Side-chain swaps in a nanobody against staphostatin B

The starting design was a 114-residue nanobody, modelled with its CDR3 loop lying across strands and loops of staphostatin B from Staphylococcus.

Starting nanobody: QVQLQESGGGLVQAGGSLRLSCAASGSSISDLYVGWYRQAPGKQREFVAISSDDIELTAGSVKGRFTISRDNAKNTVYLQMNSLEPEDTAVYYCNVLTPLGAYWGQGTQVTVSA

Target: MDKININVKYLESLSKAEEELLNHFKGEWISQDDSLSVNIRILFAEPSDLEDIYDIKTISTTDNELTLSQTSTQDFVVCLKKKDLQHISYEVMDIEGIGSSKPYLLEKG

Here is the predicted structure of the unmutated complex.
Amino acid sequence: MDKININVKYLESLSKAEEELLNHFKGEWISQDDSLSVNIRILFAEPSDLEDIYDIKTISTTDNELTLSQTSTQDFVVCLKKKDLQHISYEVMDIEGIGSSKPYLLEKG
Amino acid sequence: QVQLQESGGGLVQAGGSLRLSCAASGSSISDLYVGWYRQAPGKQREFVAISSDDIELTAGSVKGRFTISRDNAKNTVYLQMNSLEPEDTAVYYCNVLTPLGAYWGQGTQVTVSA
């Protein structure tokens, strides 16, 4: 099982609806074949010993979508979409939007 | 982790051909998007081609001249470059997009002389 940690920097300018969508993505998410685990946390301060820190690039409550860019690099974008209360989709896209990883359907763990 | 090794670059005269290889290790490419990018001196890196099991896509600037292909048994992606022009001179990089992020090779130099 591949394990991914995503530490999202808190953004104070989010609306209440945007915060609710962001909070939906928090926690551990596991693919149906158990090949991938994604753990999403929200950071209110940057500890110096954390890796895998991401900035919110876009958030859309109409599309139920959150995109993230890693603070240290800009080689890819993580795209998260709410499917229902227990499922999200996860994929990695290049920054030009031309290609993507295989999208994963993840279930709340 | 996925590691990528490009090869096949070199010096070629205009109108010539080269085939680049991107050999992957540490993971199978059969579920992955593998792309080719290039960067000329003083320019931004630009998209050249991308392959998955389902799609092959090339940039408009090289359409009809470059072809991407893959051999899953050898865990390798190829870029066939025909009718090369001096403007194709660049370092060519392959990359792979995985759920863990993007992985890049170290690049291979292609130089096209007039």
């Amino acid at each position: 099982m591949d394990k991914i940690n995503i530490n999202v920097k808190y953004l104070e300018s989010l609306s209440k609806a945007e915060e609710e969508l962001l909070n939906h993505f928090k926690g551990e998410w596991i693919s149906q074949d158990d090949s991938l685990s994604v753990n999403i946390r929200i950071l209110f301060a940057e500890p110096s010993d954390l890796e895998d820190i991401y900035d919110i690039k876009t958030i859309s409550t109409t599309d139920n979508e959150l995109t993230l860019s890693q603070t240290s690099t800009q080689d890819f974008v993580v795209c998260l979409k709410k499917k229902d209360l227990q499922h999200i989709s996860y994929e990695v896209m290049d920054i030009e939007g031309i290609g993507s990883s295989k999208p994963y359907l993840l279930e709340k763990g | 982790q996925v590691q990528l090794q490009e090869s096949g670059g070199g010096l070629v005269q205009a109108g010539g051909s080269l085939r680049l290889s991107c050999a992957a290790s540490g993971s199978s490419i059969s579920d992955l998007y593998v792309g080719w990018y290039r960067q000329a001196p003083g320019k931004q890196r630009e998209f050249v081609a991308i392959s998955s099991d389902d799609i092959e896509l090339t940039a408009g600037s090289v359409k009809g001249r470059f072809t991407i292909s893959r051999d899953n048994a050898k865990n390798t992606v190829y870029l066939q470059m025909n009718s090369l022009e001096p403007e194709d001179t660049a370092v060519y990089y392959c990359n792979v997009l995985t759920p863990l992020g993007a992985y890049w090779g170290q690049g291979t130099q292609v130089t096209v002389s007039a």

Every structure and outcome here was computed, and none was confirmed by experiment. Numbering runs sequentially along each chain and follows no antibody scheme.

In CDR3, Pro99 rested on the target's Leu36 and Tyr104, with a backbone hydrogen bond to its Tyr90. Binder Leu100 met target Asp2 and Ile4, binder Leu97 met target Met93, Asp94 and Ser100, and binder Ala102 met target Asp75 and Phe76. Outside CDR3, the binder's Tyr33 and Phe47 leaned on the target loop spanning Ile98 to Ser100. Each variant was built on the best design so far, the incumbent.

The Leu97→His and Gly101→Glu swaps in CDR3 seemed to hurt predicted binding. The nanobody could not be placed reliably, so the cause was uncertain, but a charge beside the target's hydrophobic Phe76 and Val92 may have been unwelcome.

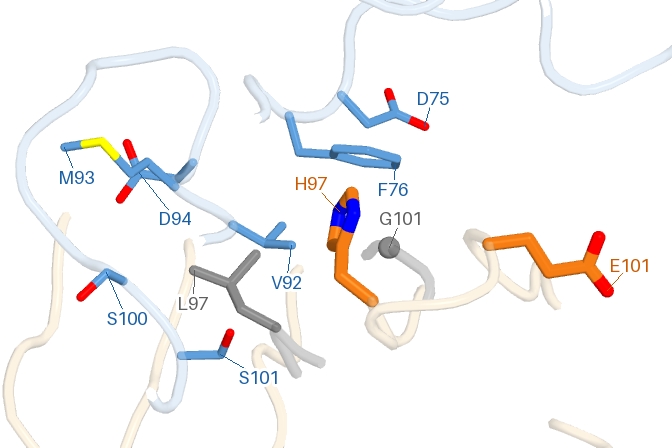
Leu97→His and Gly101→Glu near target Phe76, Val92 and Asp94, with old side chains gray, new ones orange and target residues blue. Each close-up shows one of several predicted models, with close polar atoms joined by dashes; the discussion ignores those that don't recur across predictions.

For Tyr33→Trp, Gly101→Ala and Ala102→Leu, the computed verdict was destabilizing. Each added bulk, the first against target Gly99 and Ser100 and the others near target Phe76. Crowding was plausible, though no dependable structure emerged to show it.

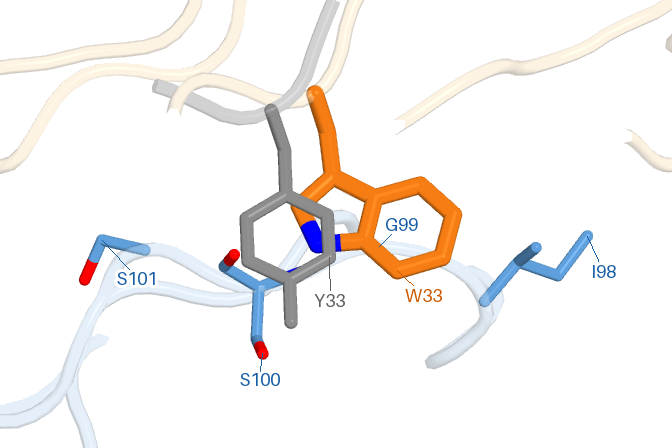
Tyr33→Trp beside the target loop from Ile98 to Ser101.

Leu57→Thr with Leu100→Phe was expected to strengthen the complex, and this variant became the incumbent. Position 57 in CDR2 gave up a faint contact with target Ile98, while Phe100 lay on target Asp2 and Ile4 as leucine had. The broader ring may have covered that strand better, but neither swap was tested alone.

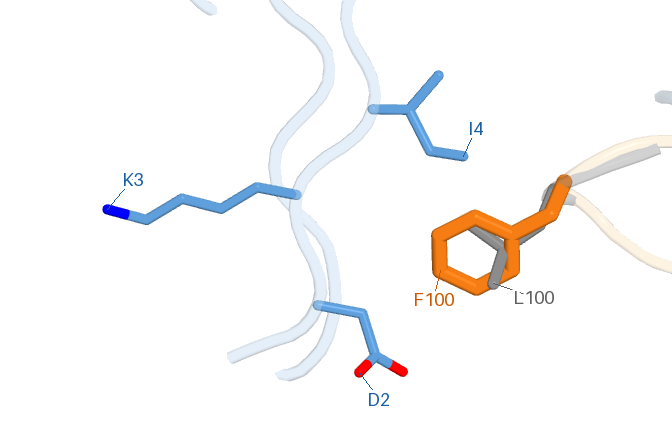
Leu100→Phe with target Asp2, Lys3 and Ile4.

Incorporating Ile50→Val and Phe100→Lys left predicted affinity about the same, so the incumbent stayed. Val50 in CDR2 only grazed target Gly99. Lys100 still rested on target Asp2 and Ile4, suggesting that a long chain with a positive tip could stand in for the ring there.

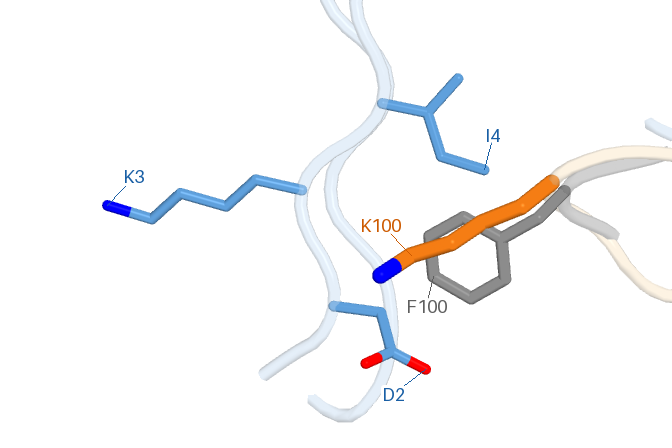
Phe100→Lys with target Asp2, Lys3 and Ile4.

Against the incumbent, Tyr33→Thr, Ser52→Lys and Leu97→Ile were predicted to be better, and all were carried forward. In CDR1, the small Thr33 hydrogen-bonded to the backbone of target Ser100, where tyrosine had only packed. Lys52 reached from CDR2 to bond with that same residue, whereas serine had made no lasting contact. Ile97 exchanged target Met93 and Asp94 for Val92 and Ser101. In the framework, Tyr37 gained a hydrogen bond to target Asp94, and Trp104 let go of target Asp75. Together, the swaps appeared to tighten the grip around the target's Ser100.

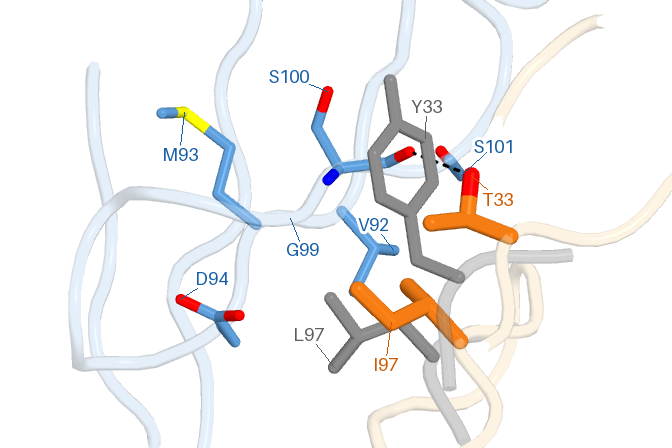
Leu97→Ile and Tyr33→Thr with target Val92, Asp94, Ser100 and Ser101.

Asp31→Met, Ile50→Val and Lys52→Ala made a far worse predicted binder. None of the new residues held a target contact, and the hydrogen bond from Lys52 to target Ser100 disappeared. That loss was the likeliest cause, since the other two positions had only brushed the target.

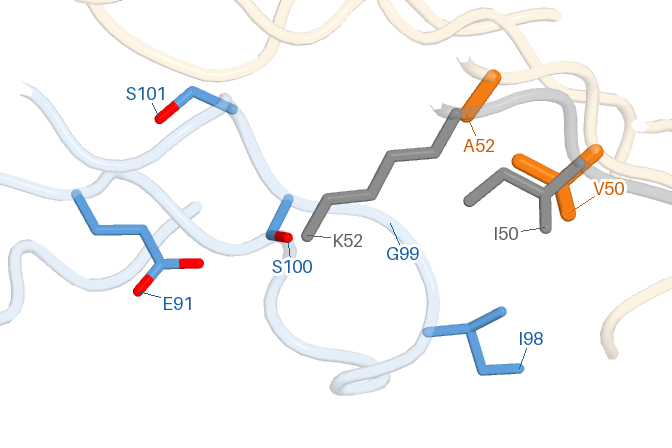
Lys52→Ala and Ile50→Val near target Glu91, Ile98 and Ser100.

The Thr33→Gln and Thr98→Val swaps seemed to hurt badly in the prediction, leaving no trustworthy placement. Binder Thr98 had only skimmed target Val92, while Thr33 had bonded to the backbone of target Ser100. Glutamine may have been too long for that bond.

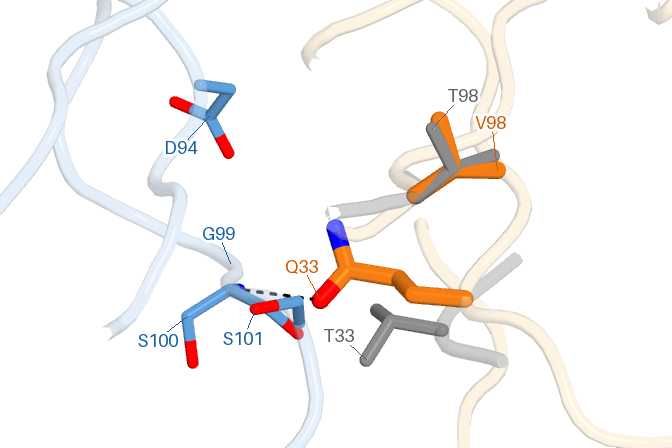
Thr33→Gln and Thr98→Val near target Asp94, Gly99 and Ser100.

For Asp31→Gly, Asp53→Glu and Ala102→Pro, the computed verdict was stabilizing, giving a new incumbent. Gly31 stayed at the fringe of target Lys102, but Glu53 reached it, probably helped by its extra carbon and opposite charge. Pro102 settled on target Phe76, which alanine had scarcely met in the previous incumbent. Proline often packs well against aromatic rings, though the credit could not be divided.

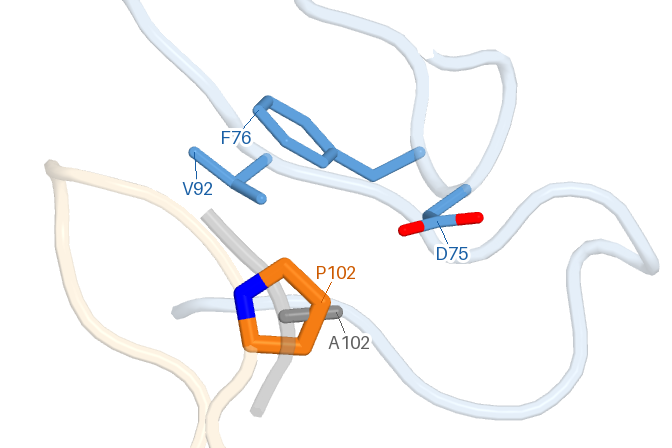
Ala102→Pro with target Asp75, Phe76 and Val92.

Lys52→Leu with Gly101→Val was expected to weaken the complex. Leu52 lay against target Lys102, and binder Val101 and Pro102 picked up packing on target Phe76 and Val92, respectively. Leucine could not keep the hydrogen bond to target Ser100, however, and the added packing apparently did not compensate.

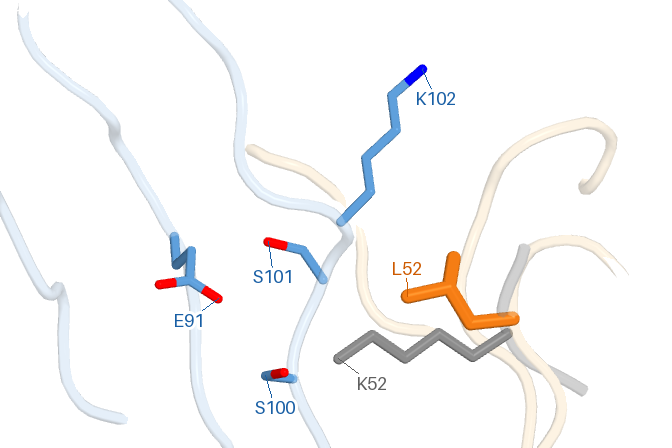
Lys52→Leu with target Glu91, Ser100 and Lys102.

Incorporating Leu32→Ile and Ile97→Leu sharply reduced predicted affinity. Position 32 lost its light touch on target Tyr104, position 97 lost target Val92, and binder Glu53 came off target Lys102. Both swaps merely moved a side-chain branch, which pointed to shape as the issue.

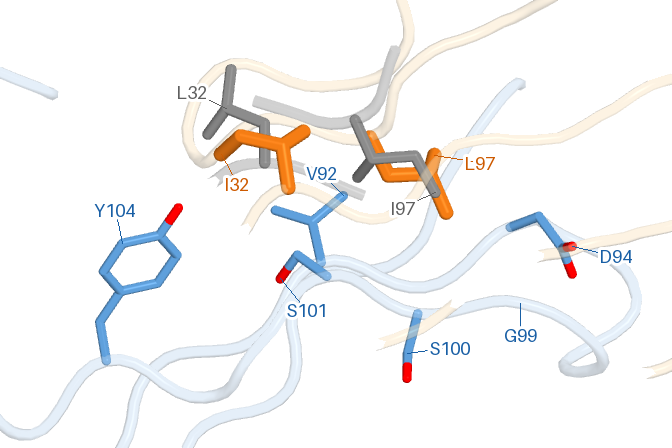
Ile97→Leu and Leu32→Ile with target Val92, Ser100 and Tyr104.

Compared with the incumbent, Ile50→Pro and Thr98→Asn were predicted to be far worse. Both sites were marginal to the interface, yet binder Lys52 lost its bond to target Ser100 and binder Glu53 left target Lys102. Proline restricts the backbone and may have displaced these CDR2 neighbours.

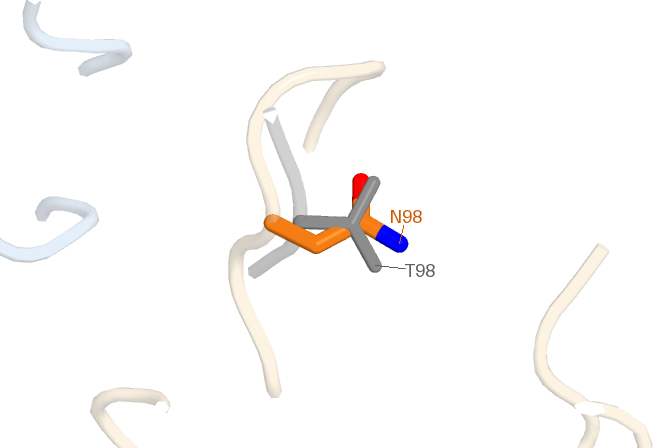
Thr98→Asn, with no target residue near enough to be drawn.

Pro99→Lys, Phe100→Leu and Gly101→Ser made a worse predicted binder. Lys99 kept proline's contacts and added a salt bridge to target Asp2, and Ser101 met target Phe76. But Leu100 held only target Ile4, where phenylalanine had spanned Asp2 through Ile4. Reduced coverage, or a looser CDR3, may have outweighed the gains.

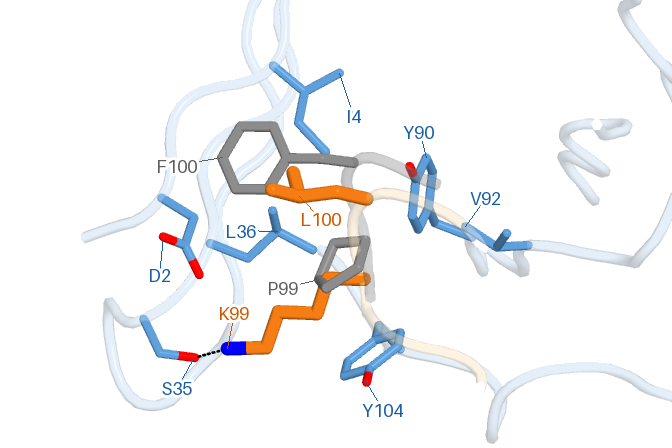
Pro99→Lys and Phe100→Leu with target Asp2, Ile4, Leu36 and Tyr104.

Pro99→Val alone seemed to hurt modelled binding. Valine kept the packing on target Leu36 and Tyr104 and the backbone bond to target Tyr90, and even reached target Ile4. The contacts did not explain the result; perhaps proline's rigidity held the loop in shape.

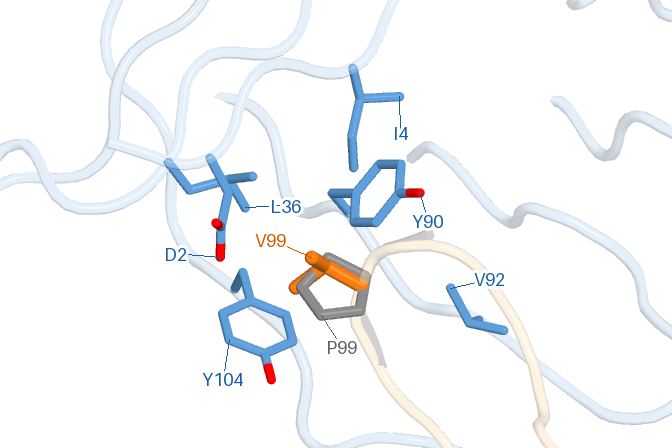
Pro99→Val among target Ile4, Leu36, Tyr90 and Tyr104.

For Leu32→Asp in CDR1, the computed verdict was stabilizing, and the swap joined the incumbent. Leucine had hardly reached target Tyr104, whereas aspartate, a natural partner for a tyrosine hydroxyl, hydrogen-bonded to it. The effect seemed to spread: binder Tyr37 packed against target Gly97 and bonded to the backbone of target Ile98, while binder Asn95 bonded to target Asp94.

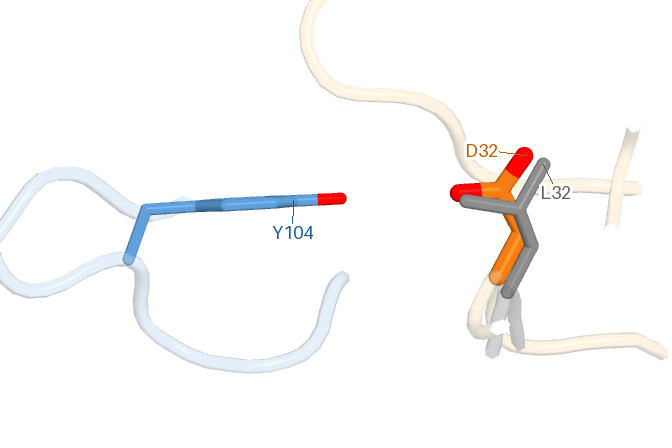
Leu32→Asp beside target Tyr104.

Gly31→Trp, Glu53→Leu and Pro99→Ile were expected to weaken the complex greatly. Trp31 met target Lys102 as position 53 left it, and Ile99 added packing on target Ile4 and Tyr90. Binder Thr33 engaged the target loop further, but binder Asp32 switched from target Tyr104 to the backbone of target Lys102, and binder Tyr37 lost target Gly97 and Ile98. The new contacts were apparently a poor trade.

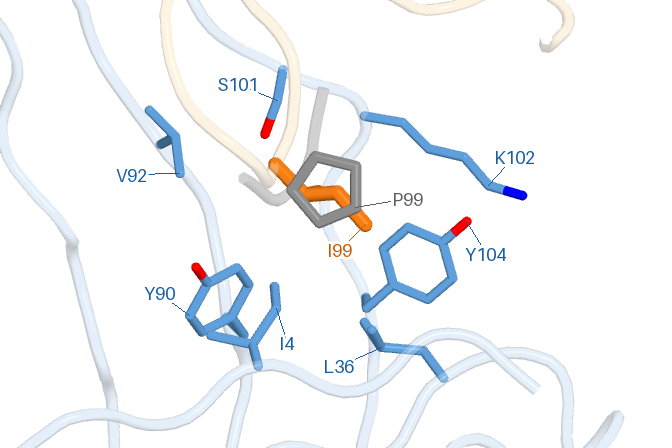
Pro99→Ile among target Ile4, Leu36, Tyr90 and Tyr104.

Incorporating Glu53→Phe, Ile97→Gln and Gly101→Met cut predicted affinity steeply and gave no reliable arrangement of the pair. Possible causes included losing the acid beside target Lys102, putting an amide against target Val92 and crowding target Phe76.

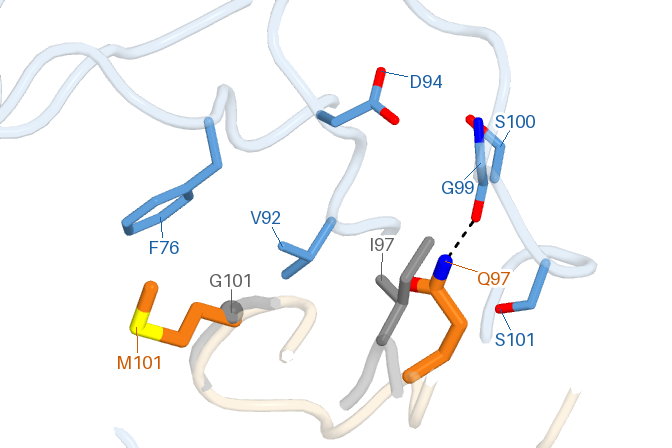
Ile97→Gln and Gly101→Met near target Phe76, Val92 and Ser100.

Set against the incumbent, Ile50→Thr, Glu53→Ser and Ile97→Arg were predicted to be far worse, and the complex was too uncertain to read contacts from. Isoleucine had nestled between target Val92, Asp94 and the Gly99 to Ser101 stretch, a space that probably did not suit a long, charged arginine.

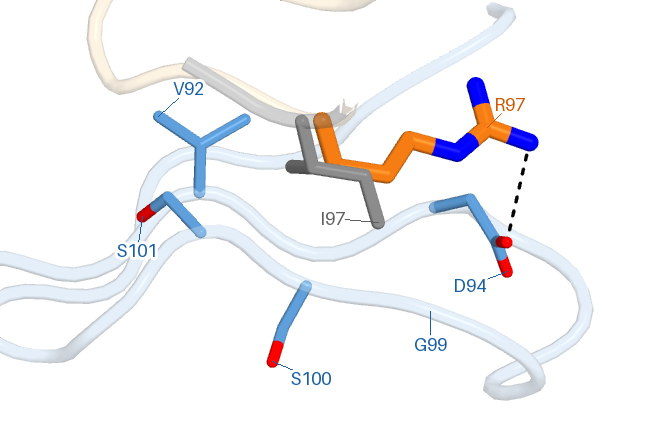
Ile97→Arg near target Val92, Asp94 and Ser100.

Ile97→Leu by itself made a far worse predicted binder. Leucine kept target Gly99 and Ser100 but lost Val92, Asp94 and Ser101. Binder Tyr37 and Asn95 also lost their hydrogen bonds to target Ile98 and Asp94. Isoleucine's branch close to the backbone thus appeared to help seat the surrounding interface.

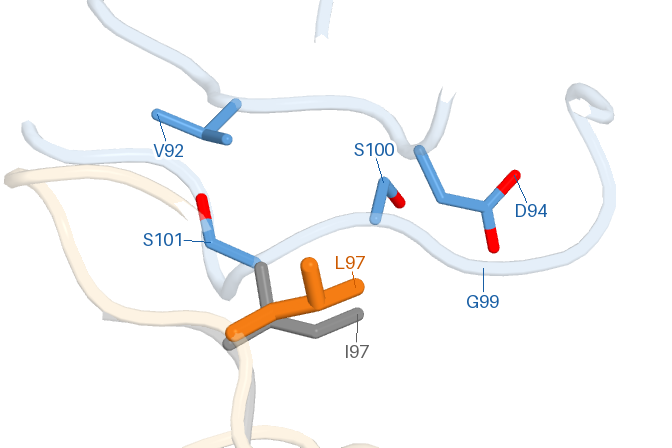
Ile97→Leu with target Val92, Asp94, Gly99, Ser100 and Ser101.

The best design overall was the incumbent established by Leu32→Asp, which also carried Asp31→Gly, Tyr33→Thr, Ser52→Lys, Asp53→Glu, Leu57→Thr, Leu97→Ile, Leu100→Phe and Ala102→Pro. It was predicted to bind far better than the start, with a confidently modelled interface.

Final nanobody: QVQLQESGGGLVQAGGSLRLSCAASGSSISGDTVGWYRQAPGKQREFVAISKEDIETTAGSVKGRFTISRDNAKNTVYLQMNSLEPEDTAVYYCNVITPFGPYWGQGTQVTVSA

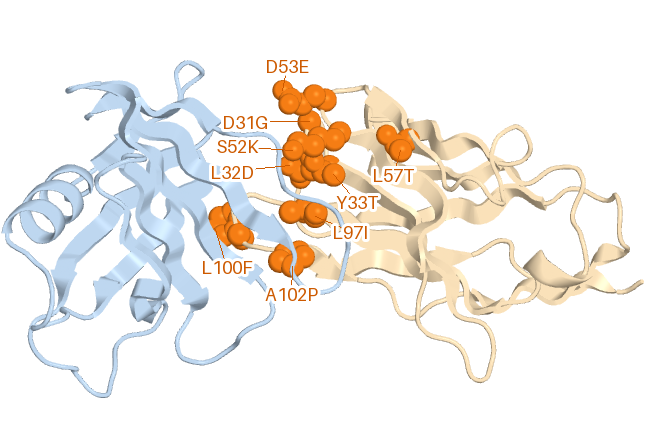
The whole final complex, with the target pale blue, the binder pale orange and side chains that differ from the start as orange spheres.

So what did this target want? In CDR3, the predictions favored isoleucine at 97, fitted between target Val92 and the Ser100 loop, and proline at 99, against target Leu36 and Tyr104. They also favored aspartate at binder position 32, bonding to target Tyr104. Single swaps supported each of these.

Grouped swaps suggested the rest: a small hydrogen-bonding threonine at 33 for target Ser100, lysine at 52 for that same serine and a salt bridge to target Glu91, glutamate at 53 beside target Lys102, and proline at 102 on target Phe76. Phenylalanine at 100 covered the target's N-terminal strand, although lysine seemed tolerable there.

The predictions disfavored replacing the binder's Ile97, even with leucine, or giving up its Pro99 or Lys52. Every variant that enlarged binder Gly101 also fared worse, though always alongside other swaps. Extra hydrophobic contact was often not enough, and the favored designs paired closely fitting shapes with well-placed hydrogen bonds.